Q: The target is the toxin co-regulated pilus biosynthesis protein Q C-terminal domain-containing protein from Oxalobacteraceae.

Target sequence: MPPAPVKAAPPPLPTWEILPRDRSVRTALERWTASAGWQLSWELAVDYPVVARTSISGTFETAVEAVAQSLERAEVPVKAVMYRGNRVLRIVAKGSE

Starting nanobody, numbered sequentially: EVQLVESGGGTVQPGGSLRLSCEVSGTTDRIILMGWDRQAPGKQRELVATIFNSGKIYYADSVKGRFAISRDKDKNTVYLEMNNLKPEDTAVYYCDVLIQLGALLNFRRSWGQGTQVTVSS

All structures and binding changes here are computed, not measured.

In round one, the binder's Tyr58, in CDR2, goes to Phe. Is predicted binding up, down or flat?

A: Up, so this becomes the parent. Both rings lie against the target's Glu61, Thr62 and Glu65, and Phe also reaches Met82. Dropping the hydroxyl may suit a patch formed by methionine and the carbon portions of polar side chains.

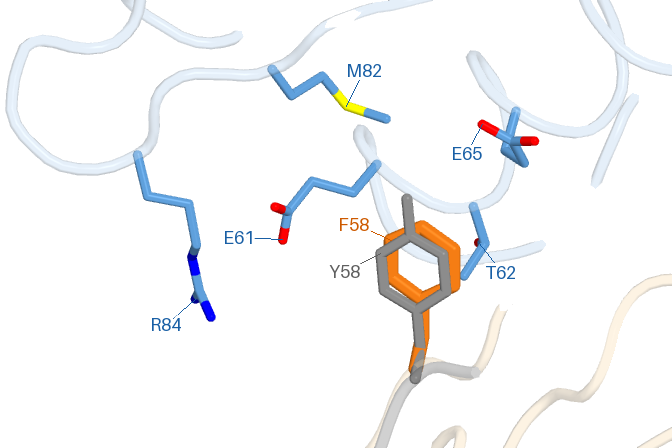
Tyr58 to Phe, with the old side chain gray, the new one orange, and target residues including Glu61, Thr62, Glu65 and Met82 blue. Throughout, dashed lines are the polar contacts of just the one model drawn; the text follows the consensus of the predictions, so the two can differ.

Q: Next is Lys56 to Asn, in CDR2. Is that predicted to be affinity-enhancing, affinity-reducing or neutral?

A: Affinity-reducing, so the parent stays. Lys rests against the target's Glu65 and forms a salt bridge with it. Asn offers only a hydrogen bond, which seems a poor exchange in this setting.

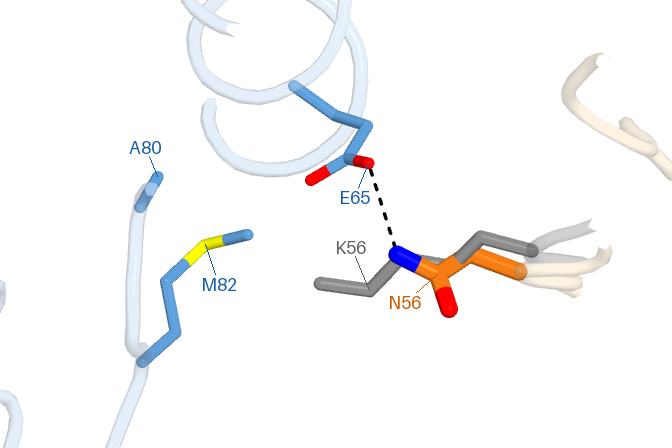
Lys56 to Asn, with the target's Glu65, Ala80 and Met82.

Q: What is expected of Phe52 to Lys and Lys56 to Arg in CDR2, with Arg109 to Leu in CDR3?

A: Binding is likely much weaker than the parent's, and the set is dropped. No reliable bound arrangement emerges, so only the old contacts can be described. Phe52 covers the target's Thr62, Glu65, Ala66 and Gln69, Lys56 pairs with Glu65, and Arg109 hydrogen-bonds to the backbone of target Ser57. Putting a charge in the ring's place may be costly, but the three effects cannot be separated.

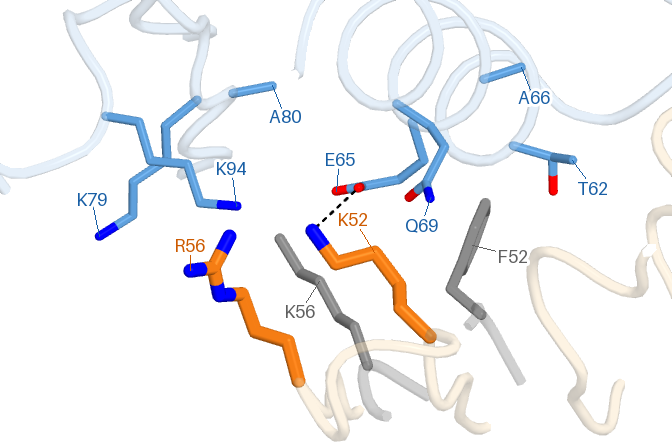
Phe52 to Lys and Lys56 to Arg, with target residues including Thr62, Glu65, Ala66 and Gln69.

Q: Take Phe52 to Ala, Phe58 back to Tyr, and Leu104 to Thr in CDR3. Which way does modelled binding move?

A: Down, and none is kept. Of the target helix that Phe52 covers, Ala retains only Glu65, while Tyr58 adds a hydrogen bond to that residue. Leu104 sits against the target's Leu71 and Ala74, whereas Thr merely brushes Ser70. Lost hydrophobic surface plausibly adds to the reversal of round one.

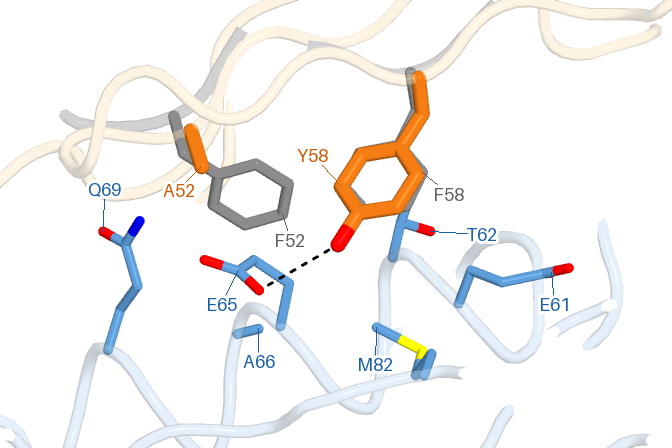
Phe58 to Tyr and Phe52 to Ala, with target residues including Glu61, Thr62, Glu65 and Gln69.

Q: How do the predictions classify Ser54 to Ala in CDR2, with Leu105 to Asn and Arg109 to Thr in CDR3?

A: As affinity-reducing, so the parent stands. Ala54 loses a hydrogen bond to the target's Gln69, and Thr109 loses one to Ser57. Leu105 nestles against the target's Val67 and Leu71 while its backbone bonds to Thr54 and Ser70. Asn trades all that for a hydrogen bond to the backbone of target Pro49. A polar amide probably suits this greasy site badly, though any of the losses could matter.

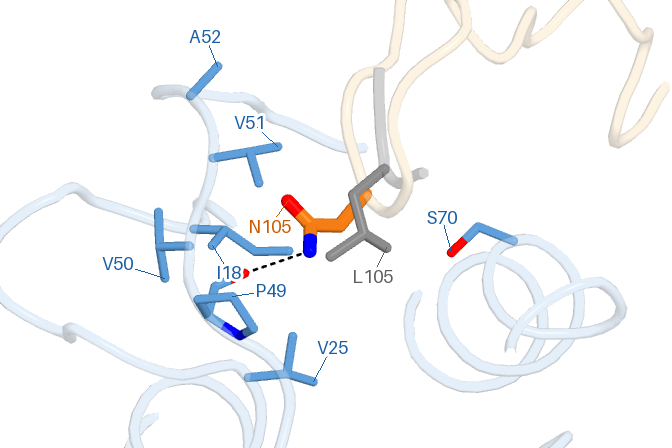
Leu105 to Asn, with target residues including Ile18, Val25, Pro49 and Ser70.

Q: What is the expected outcome of Gln100 to Glu, in CDR3?

A: Binding likely improves, making this the new parent. Both side chains touch and hydrogen-bond to the target's Ser70, so the contacts do not explain the gain. The negative charge may complement the target's nearby Arg73, although no salt bridge appears.

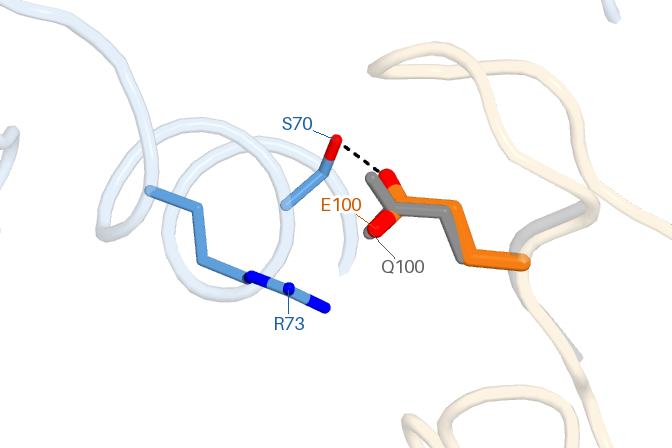
Gln100 to Glu, with the target's Ser70 and Arg73.

Q: For Asn53 to Ser, in CDR2, is predicted binding up, down or flat?

A: Essentially flat, so the parent is unchanged. Asn has no consistent contact with the target, while Ser hydrogen-bonds to its Gln69. Such a bond may do little more than replace one with water.

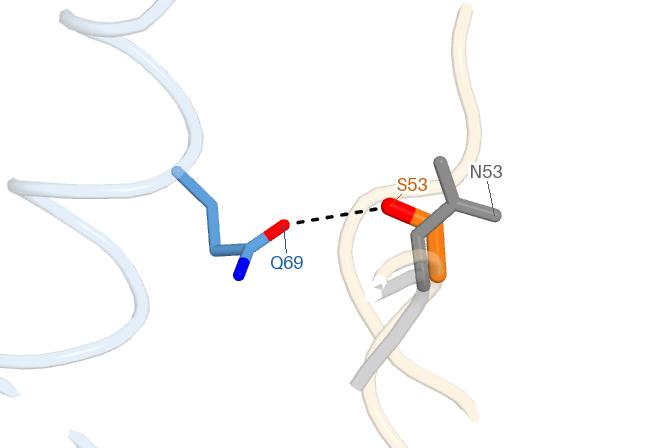
Asn53 to Ser, with the target's Gln69.

Q: Now Asn53 to Ser comes with Lys56 to Ser and Arg109 to His. What is the predicted effect on affinity?

A: Enhancing, and all three carry forward. Ser53 only grazes the target's Gln69, and Ser56 gives up the salt bridge to Glu65, so that bridge is evidently dispensable here. His109 keeps the hydrogen bond to the backbone of target Ser57 and also lies against that residue. The binder's framework gains contacts too: Asp37, Gln39 and Leu47 meet the target's Leu13, Pro10 and Thr59, respectively. The fit may be closer overall, but no single mutation can take the credit.

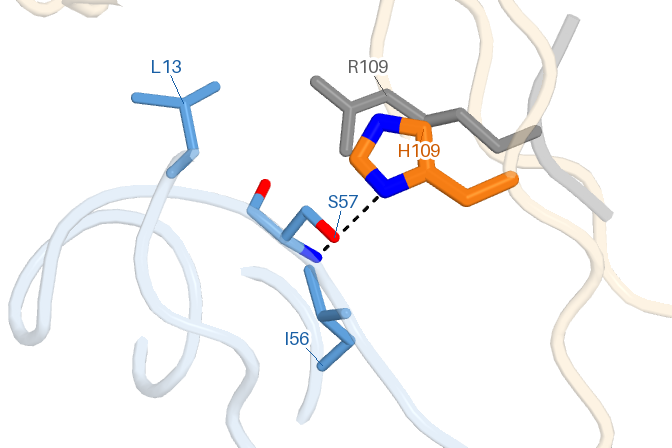
Arg109 to His, with the target's Leu13, Ile56 and Ser57.

Q: How is Phe107 to Arg, in CDR3, expected to compare with the parent?

A: Far worse, and it is discarded. The variant has no dependable modelled complex. In the parent, the ring sits against the target's Ile56, Ala66 and Ser70, between a strand and a helix, and its backbone bonds to Thr54. Arg would presumably bury a charge in a largely nonpolar groove.

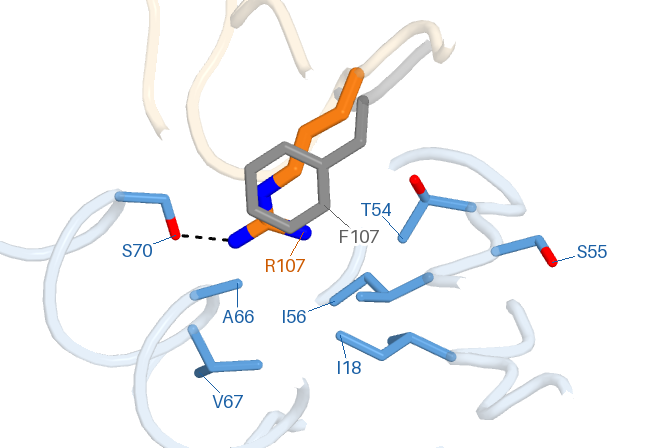
Phe107 to Arg, with target residues including Thr54, Ile56, Ala66 and Ser70.

Q: Where does computed binding go with Phe52 to Leu, Phe58 to Ser and Glu100 to Arg?

A: Sharply down, so the parent remains. Leu52 keeps the target's Thr62 and Glu65 but misses Ala66 and Gln69. Ser58 leaves the ring's patch and scarcely reaches target Thr59. Arg100 touches the target's Ser70 without the hydrogen bond and brings positive charge near Arg73. Both thinner packing and repulsion could contribute.

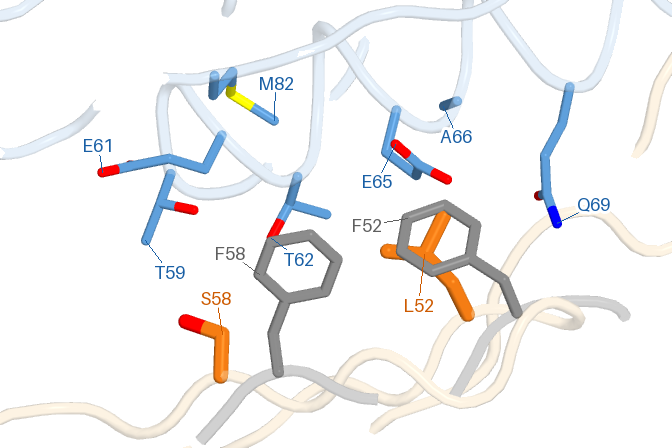
Phe52 to Leu and Phe58 to Ser, with target residues including Glu61, Thr62, Glu65 and Ala66.

Q: Which predicted class fits Leu105 to His?

A: Affinity-reducing, and Leu stays. His shifts away from the target's Val67 and Leu71 to touch Val25 and hydrogen-bond to the Pro49 backbone. Its own backbone keeps the bond to target Ser70 but loses Thr54. As with Asn, a new polar contact seems not to repay the lost hydrophobic fit.

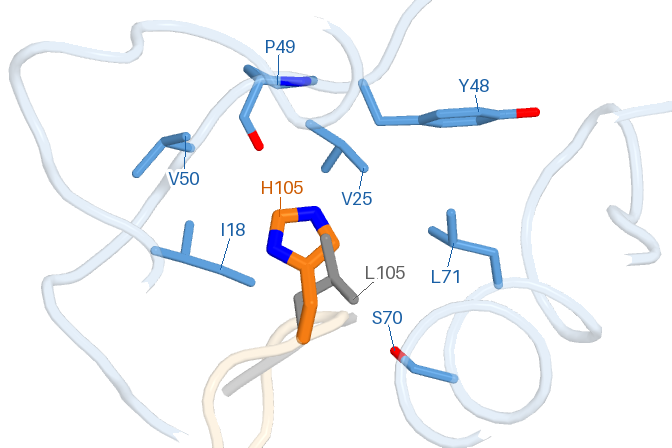
Leu105 to His, with target residues including Val25, Pro49, Ser70 and Leu71.

Q: What is expected from Arg30 to Lys in CDR1, with Ser54 to Val and Leu105 to Met?

A: Much weaker binding, so none is adopted. Lys30 stays beside the target's Arg73 but lacks the hydrogen bonds Arg30 makes to the backbone of Gln69 and Ser70. Val54 touches target Gln69 but cannot replace Ser's hydrogen bond. Met105 preserves both backbone bonds and contact with target Leu71, swapping Val67 for Val25. The binder's Glu100 gains a salt bridge to Arg73, yet the combined losses apparently outweigh it.

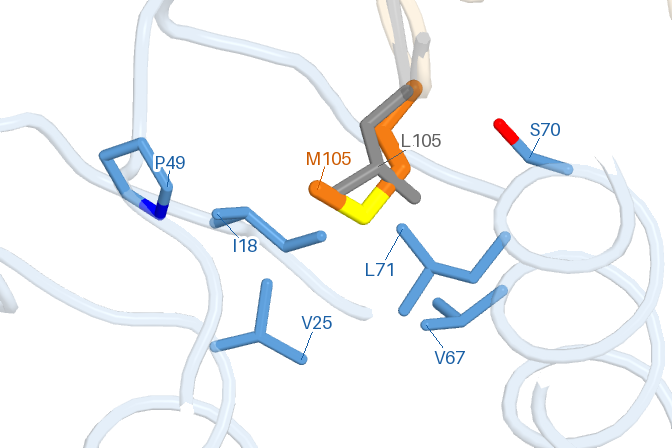
Leu105 to Met, with target residues including Val25, Val67, Ser70 and Leu71.

Q: Does Phe58 to Asp send predicted binding up, down or neither?

A: Down, and the parent holds. Asp abandons the target's Glu61, Thr62 and Glu65 and makes only glancing contact with Arg84. The binder's Leu47 and Thr50 also lose Thr62. A short acid probably both underfills the site and is repelled by the two glutamates.

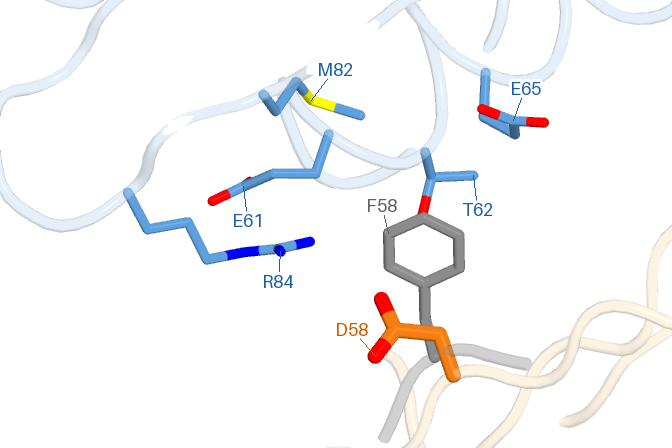
Phe58 to Asp, with target residues including Glu61, Thr62, Glu65 and Arg84.

Q: And how is Phe58 to Ile classified in the predictions?

A: Roughly neutral, so Phe is retained. Ile still meets the target's Glu61 and Thr62, though not Glu65. This suggests that nonpolar bulk matters more here than aromaticity.

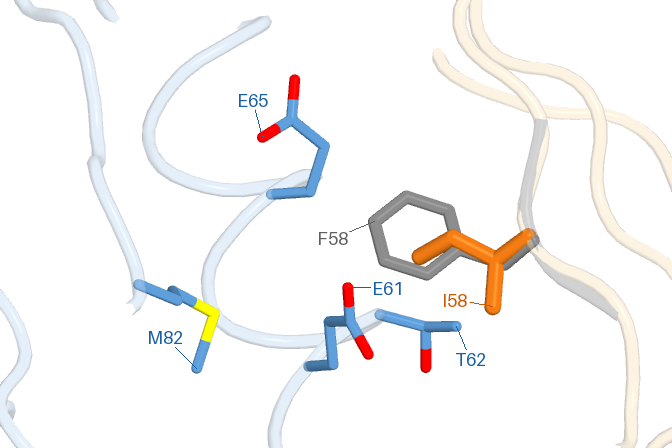
Phe58 to Ile, with the target's Glu61, Thr62, Glu65 and Met82.

Q: What is the expected result of Ser56 to Asp, with Leu98 to Ala and Leu105 to Phe in CDR3?

A: Binding is likely greatly impaired, and the set is rejected. Its placement on the target is too uncertain to give new contacts. Asp56 could repel the target's Glu65, which Ser only skims. Ala98 could lose Leu's contact with target Ile56, and Phe105 could crowd the site by Val67 and Leu71. None of these possibilities is isolated.

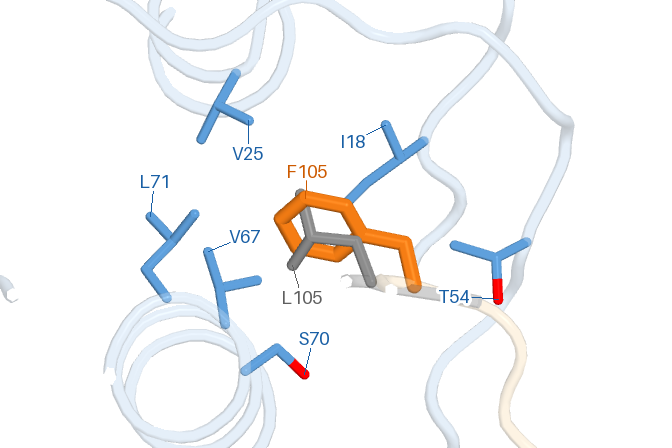
Leu105 to Phe, with target residues including Thr54, Val67, Ser70 and Leu71.

Q: With Arg30 to Asp, Glu100 to Leu and Leu104 to Phe, which way does modelled binding go?

A: Steeply down, leaving the parent in place. Asp30 forms a salt bridge with the target's Arg73 but forfeits the bonds to the Gln69 and Ser70 backbone. Leu100 touches target Ser70 without hydrogen-bonding, and Phe104 moves from the target's Leu71, Arg73 and Ala74 to Pro49. A favorable charge pair seemingly cannot offset these changes together.

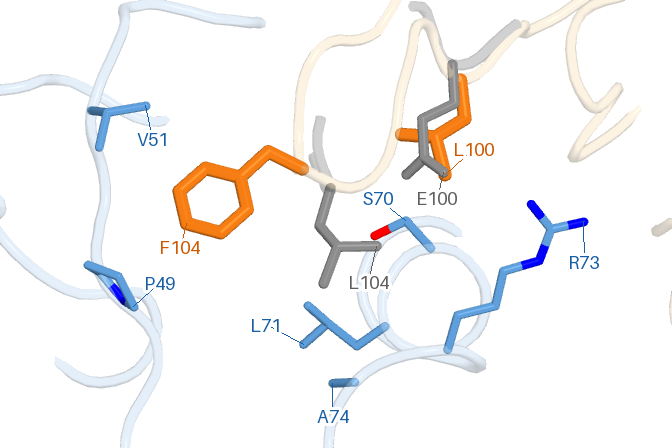
Leu104 to Phe and Glu100 to Leu, with target residues including Pro49, Ser70, Leu71 and Arg73.

Q: Which design is best overall?

A: The one from round eight, carrying Asn53 to Ser, Lys56 to Ser, Tyr58 to Phe, Gln100 to Glu and Arg109 to His. It is predicted to bind far better than the starting nanobody, with a confidently modelled interface.

Final sequence: EVQLVESGGGTVQPGGSLRLSCEVSGTTDRIILMGWDRQAPGKQRELVATIFSSGSIFYADSVKGRFAISRDKDKNTVYLEMNNLKPEDTAVYYCDVLIELGALLNFRHSWGQGTQVTVSS

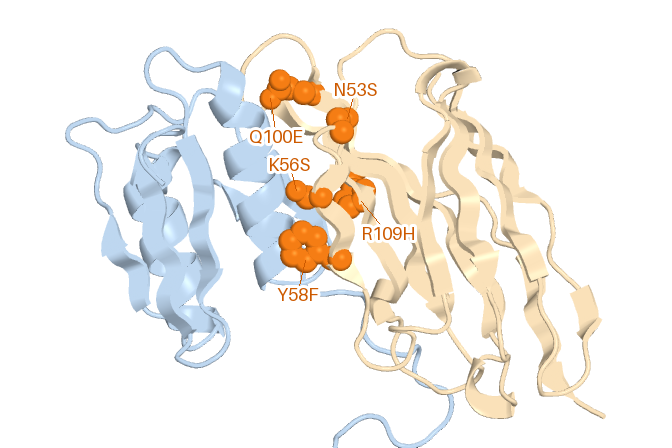
The whole final complex, with the target pale blue, the binder pale orange, and side chains that differ from the start as orange spheres.

Q: What does this target want from a binder?

A: The predictions favor nonpolar cover along the target's helix from Glu61 to Ala74 and its neighboring strand. The clearest cases in the binder are Phe107 in the groove by target Ile56, Leu105 against Val67 and Leu71, and Phe or Ile at 58 over Glu61 and Thr62. Phe52 and Leu104 also look worth keeping, though they change only alongside other mutations.

Among the binder's polar positions, the predictions favor Glu100 beside the target's Ser70. With less direct evidence, they support Arg30 bonding to the helix backbone, Ser54 to target Gln69, and His109 to Ser57, the last in company with Ser53 and Ser56.

They disfavor Arg at binder position 107, polar side chains at 105, Asp at 58, and Asn in place of Lys56. They also argue against trading a close hydrophobic fit for an extra hydrogen bond or salt bridge.